# Design review: a nanobody against a Nitrospirota restriction endonuclease domain-containing protein

The target was a restriction endonuclease domain-containing protein from Nitrospirota.

Target sequence: MSTITREAGIQTLHDQVVSLVAQRWAKTVPSKVTINTDAERTRWAASDRSYPDVVGWSLSAGRNTIEWIAEVETEESLSEPDTQSRWREDAVLGVPFYLFVPKGHRETAQKLAAITGVTLNCVYEYFFLNATFQLS

Starting nanobody, numbered sequentially along the chain: EVQLVESGGGLVQAGGSLRLSCAASGFTVSNSLSTWYRQAPGKEREWVAAIATYDVLYYADSVKGRFTISRDNSKNTVYLQMNSLKPEDTAVYYCNVDKFRRGGPPDDYWGQGTQVTVSS

All structures and binding outcomes described here were predicted by computation rather than measured.

## The CDR1 and CDR2 contacts

The first step was L33I in the binder's CDR1, where leucine packed against target L112 and I115. With L33I in place, the binder was predicted to fall far short of the starting design, which remained the lead. No reliable binding pose emerged. Isoleucine is just as hydrophobic but branches closer to the backbone, so shape probably mattered here.

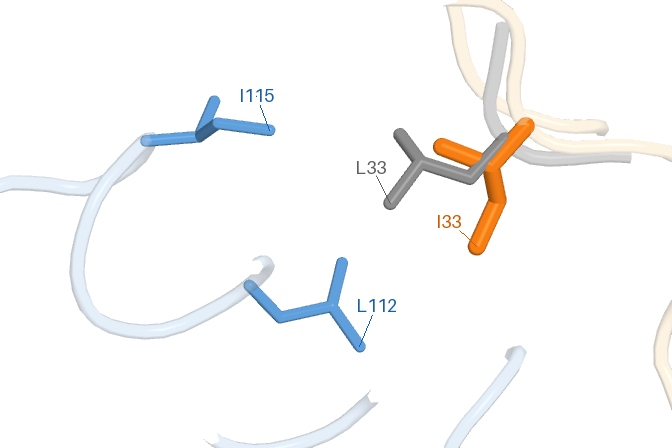
L33I laid onto the earlier design's pose near target L112 and I115, with the old side chain gray, the new one orange and target residues blue. These views use one predicted model apiece and draw its polar contacts as dashes; the discussion ignores those that don't recur across predictions.

Next came Y54D in CDR2, replacing a tyrosine that rested on target P81. The computed verdict was strongly detrimental, and the complex could not be modelled with confidence. Aromatic rings stack well on proline, whereas aspartate offers little nonpolar surface and may also have been repelled by nearby target E80.

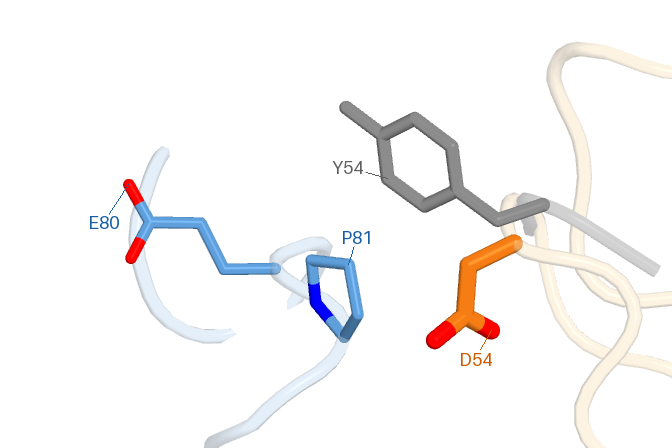
Y54D beside target E80 and P81.

## Around target K111 and P81

D108S removed a CDR3 aspartate that formed a salt bridge with target K111. In simulations of the complex, the variant was predicted to bind more favorably than the starting design, and it became the current lead. Serine only grazed K111, so the contacts did not explain the gain. Binder D98 already paired with that lysine, and a second acid nearby may have cost more to desolvate than it returned.

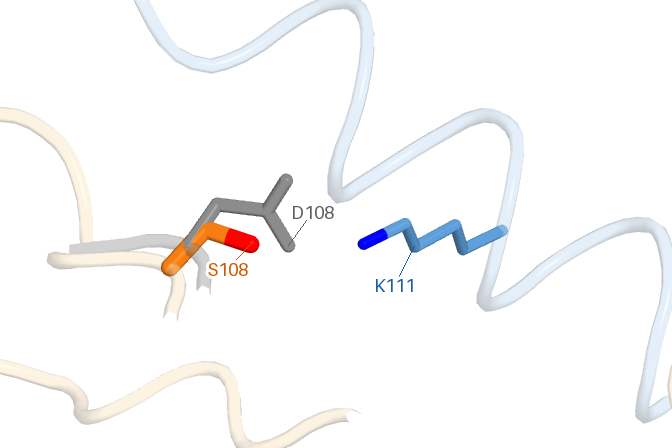
D108S beside target K111.

Y54T put a small, neutral side chain in place of the tyrosine on target P81. This variant was expected to bind much more weakly than the current lead. Threonine still touched P81, but binder V56 lost its hold on that proline, and binder P106 came away from target T108. Together with Y54D, this suggested that the missing ring, rather than charge alone, was the problem.

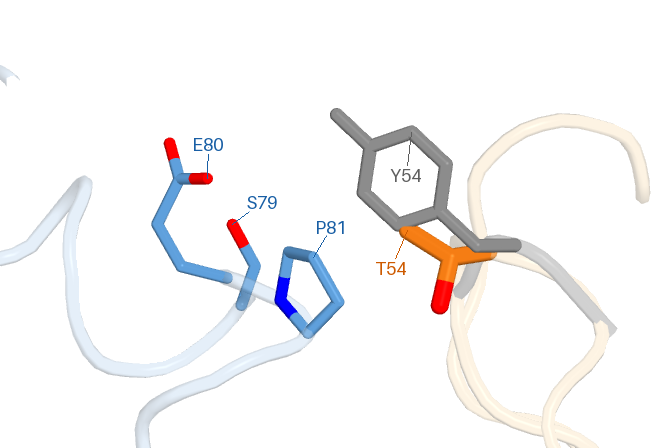
Y54T with target S79, E80 and P81.

## The CDR3 loop and the periphery

P105Q changed a CDR3 proline that packed on target G104. With glutamine there, the binder underperformed the current lead in the predictions. The G104 contact survived, binder T53 gained packing on target S79, and binder Y54 hydrogen-bonded to target E80, but binder P106 no longer lay against target T108. Proline restricts the backbone, and losing it may have loosened the loop.

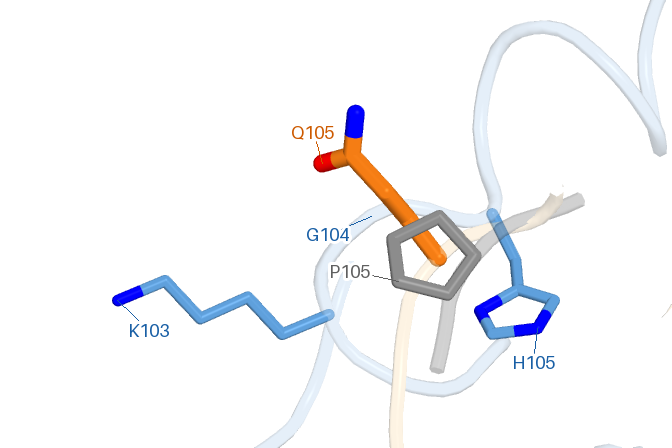
P105Q facing target K103, G104 and H105.

G104L altered the binder's own G104, whose backbone hydrogen-bonded to target E75. The change was computed to be inconsequential and was not kept. Leucine only brushed target E75 and H105, while binder D98 gained packing on target K111 and binder S108 formed a hydrogen bond to it. These gains may have offset the lost backbone bond.

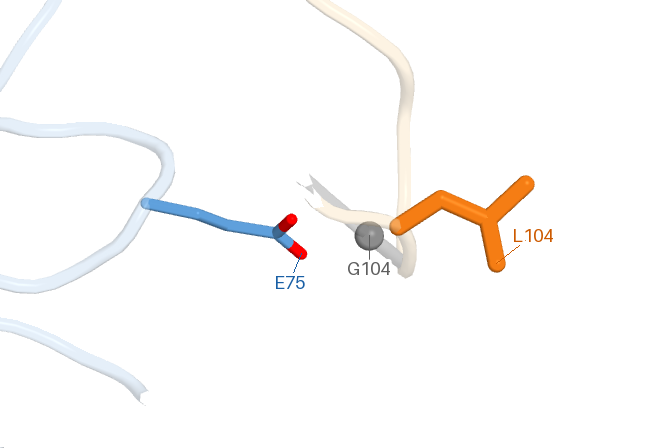
Binder G104L near target E75.

P105S tried a smaller polar residue in place of the proline against target G104. The variant was predicted to bind less favorably than the current lead. Serine kept that contact and binder D98 gained packing on target K111, yet binder P106 again lost target T108. The same loss with side chains of different sizes suggested that P105 helped position its neighbor.

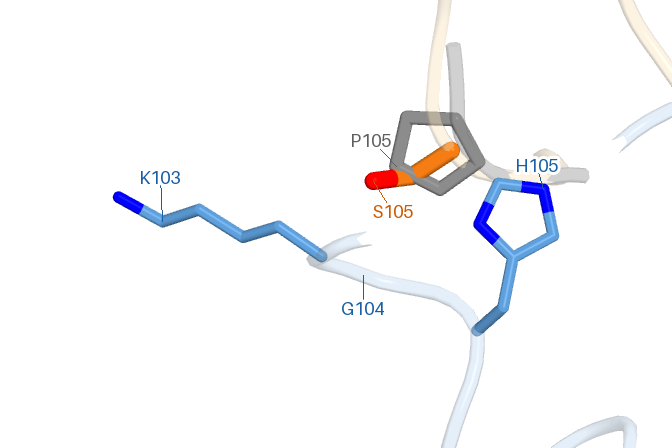
P105S facing target K103, G104 and H105.

N96P replaced the asparagine at the base of CDR3, which hydrogen-bonded to target K111. Binding was expected to be far weaker than for the current lead, and no dependable pose was found. Proline cannot make that side-chain bond and also lacks a backbone NH, so it may have disturbed both the contact and the strand leading into the loop.

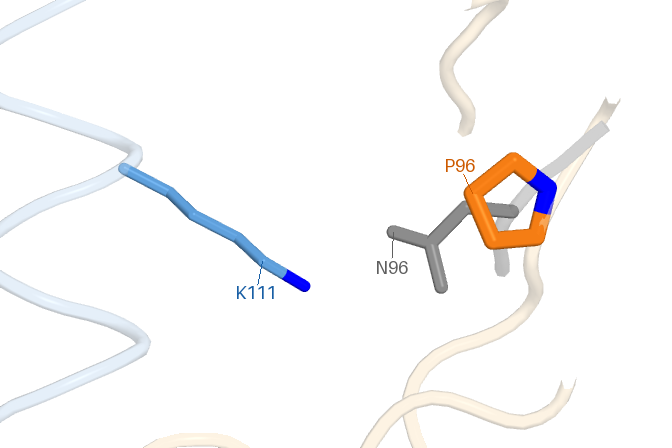
N96P laid onto the earlier design's pose beside target K111.

T28S trimmed a CDR1 threonine that had no lasting contact with the target. With T28S in place, the binder was predicted to match the current lead, which was retained. Serine also stayed clear of the target, consistent with a conservative change outside the interface.

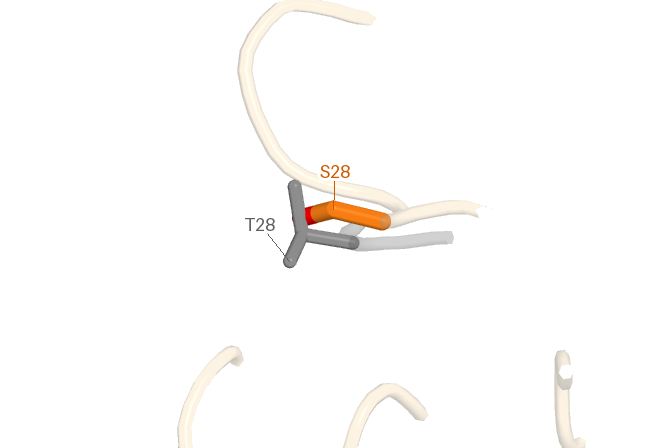
T28S, with no target residue close enough to be drawn.

P106V changed the other CDR3 proline, which packed on target H105 and T108. The computed verdict was beneficial, and the variant, now carrying D108S and P106V, became the current lead. Valine kept that packing and added a backbone-to-backbone hydrogen bond with target G104. Elsewhere, binder Y54 gained packing and a hydrogen bond with target E80, and binder D98 packed on target T108. Valine has the backbone NH that proline lacks, which plausibly allowed the new G104 bond without sacrificing nonpolar contact.

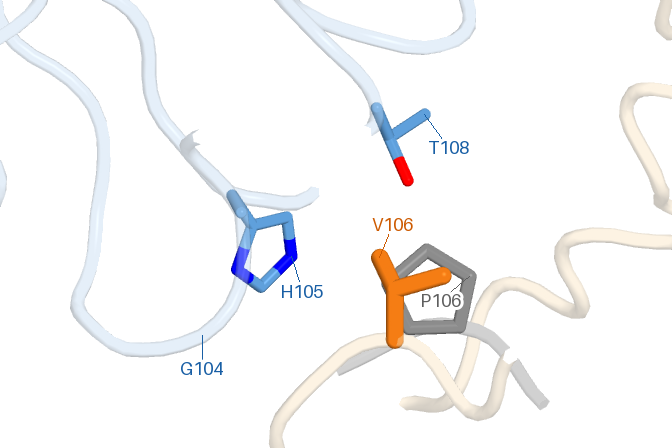
P106V with target G104, H105 and T108.

D107E lengthened a CDR3 acid that made no persistent target contact. In simulations, the variant was predicted to bind about as favorably as the current lead, and it was not carried forward. Glutamate found no steady partner either, so the extra reach apparently offered nothing.

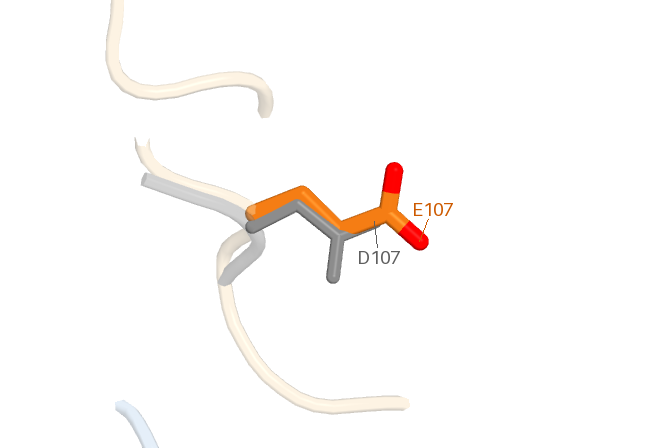
D107E, with no target residue near enough to be drawn.

R102K swapped a CDR3 arginine that only skimmed target E75. The variant was expected to bind about as tightly as the current lead, which stayed unchanged. Lysine was equally marginal against E75, although binder L33 picked up packing on target I115, a contact that came and went between models. Either positive side chain seemed adequate here.

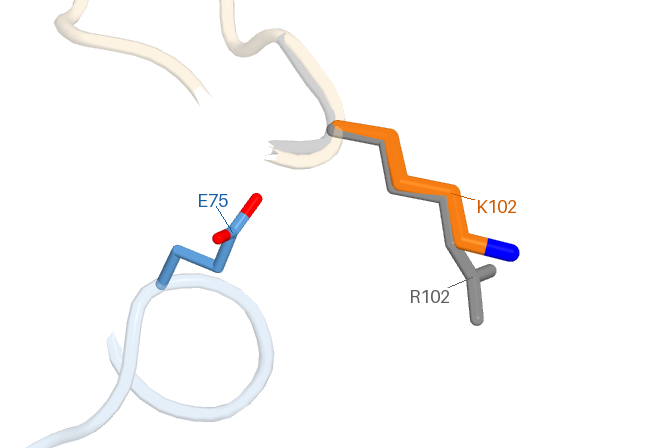
R102K near target E75.

## Along the target helix from T108 to I115

L33S returned to the CDR1 leucine, which in the current lead packed on target L112. With serine there, the binder was predicted to underperform by a wide margin, and its placement on the target was uncertain. A small polar residue would leave the hydrophobic patch poorly covered. Taken with L33I, this suggested a need for both the nonpolar character and the shape of leucine.

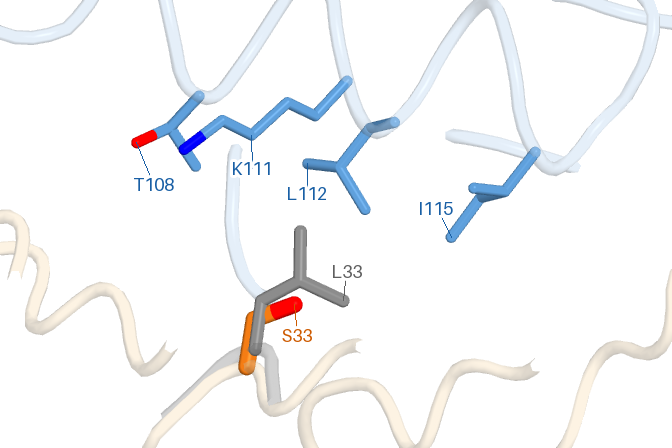
L33S laid onto the earlier design's pose near target T108, K111, L112 and I115.

A50Y enlarged a CDR2 alanine that lightly touched target I115. The change was computed to be highly detrimental, and it yielded no trustworthy pose. The likeliest explanation was crowding, with too little room for a tyrosine where the binder met the helix.

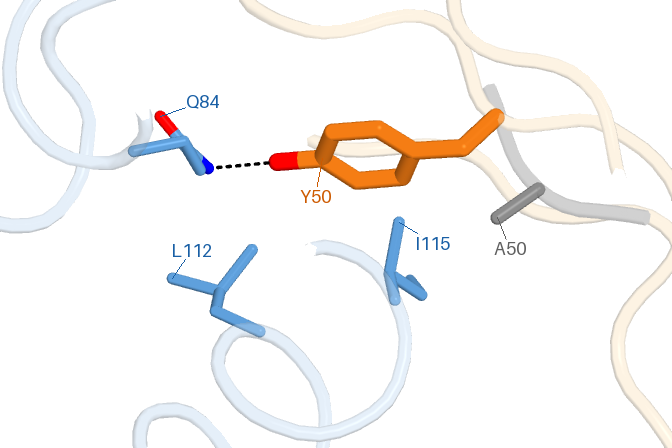
A50Y with target Q84, L112 and I115.

D98S removed the CDR3 aspartate that formed a salt bridge with target K111, hydrogen-bonded to target T108 and packed on both. The variant was predicted to bind far less favorably than the current lead and did not settle into a convincing pose. Serine can hydrogen-bond, but it is shorter and uncharged. Unlike the acid at binder position 108, this one appeared necessary.

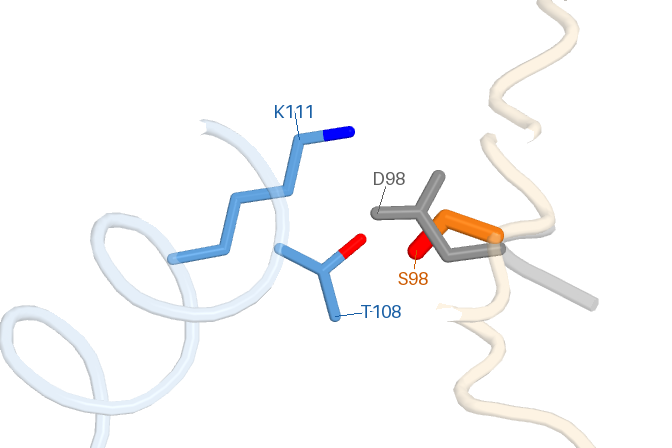
D98S laid onto the earlier design's pose beside target T108 and K111.

D98L replaced the same aspartate, between target T108 and K111, with a nonpolar residue of similar shape. Binding was expected to be much weaker than for the current lead, and again the pose was unreliable. Since neither a hydroxyl nor hydrophobic bulk could substitute, the carboxylate was probably what mattered.

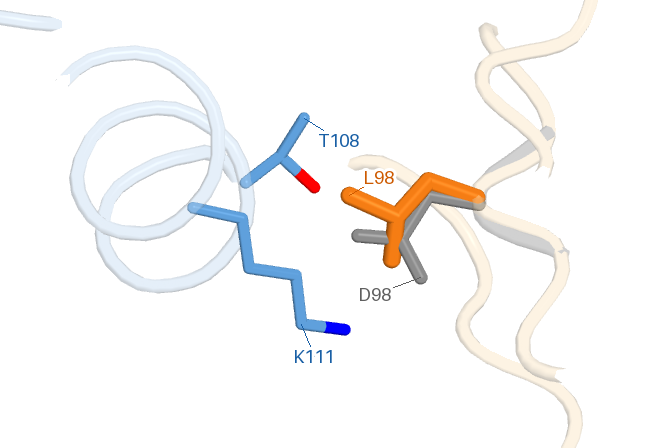
D98L laid onto the earlier design's pose beside target T108 and K111.

A52F placed an aromatic ring at a CDR2 alanine that had no consistent target contact. With A52F in place, the binder was predicted to outperform the current lead, and the change was kept. Phenylalanine packed on target S79, P81 and L112, and binder L33 regained target I115. The ring probably filled vacant space between the P81 region and the L112 helix, room that position 50 seemed to lack.

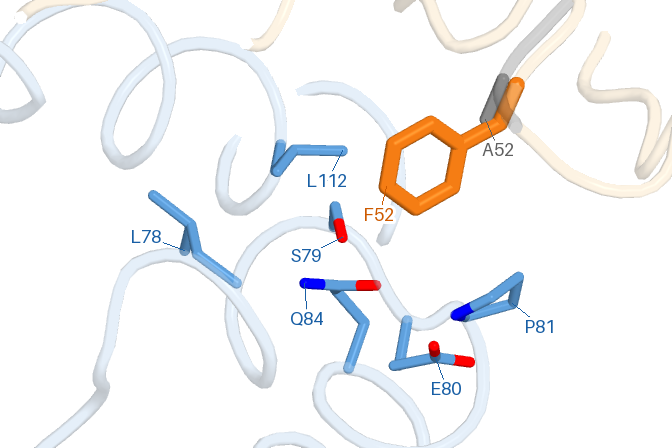
A52F with target L78, S79, E80, P81, Q84 and L112.

## The resulting design

The best design combined D108S, P106V and A52F. It was predicted to bind far better than the starting nanobody, with a confidently modelled interface.

Final sequence: EVQLVESGGGLVQAGGSLRLSCAASGFTVSNSLSTWYRQAPGKEREWVAAIFTYDVLYYADSVKGRFTISRDNSKNTVYLQMNSLKPEDTAVYYCNVDKFRRGGPVDSYWGQGTQVTVSS

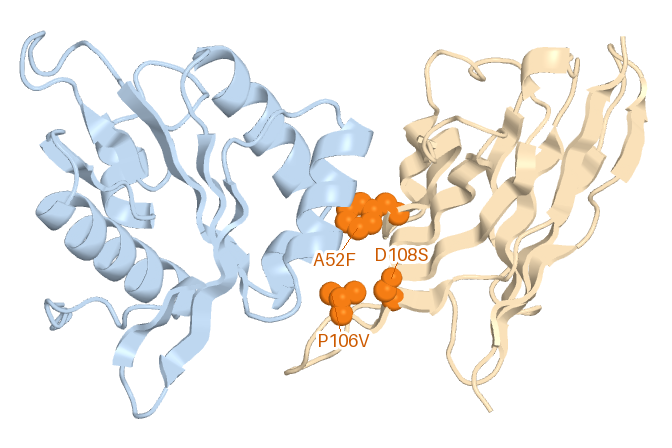
The whole final complex, with the target pale blue, the binder pale orange and side chains that differ from the start as orange spheres.

## What this target wants from a binder

The predictions favored closely fitted hydrophobic cover over target P81, L112 and I115. On the binder, that meant leucine at 33, a small residue at 50, and aromatic rings at 52 and 54. Binder W47 and Y58 also packed on I115, V56 on P81, and F100 on target S79 and T108, while the binder's T53 and G103 hydrogen-bonded to target S79 and E75, respectively. None of those positions was varied.

At target K111, the models favored a salt bridge from binder D98, supported by N96 and a neutral serine at 108, which hydrogen-bonded to the lysine in the final complex. Against target G104, H105 and T108, they preferred proline at binder position 105, followed by valine, with its nonpolar side chain and free backbone NH. The changes tried at binder positions 28, 102, 104 and 107 made little predicted difference.

The predictions argued against isoleucine or serine at binder position 33, a bulky ring at 50, small polar residues at 54, proline at 96, glutamine or serine at 105, and any loss of the acid at 98.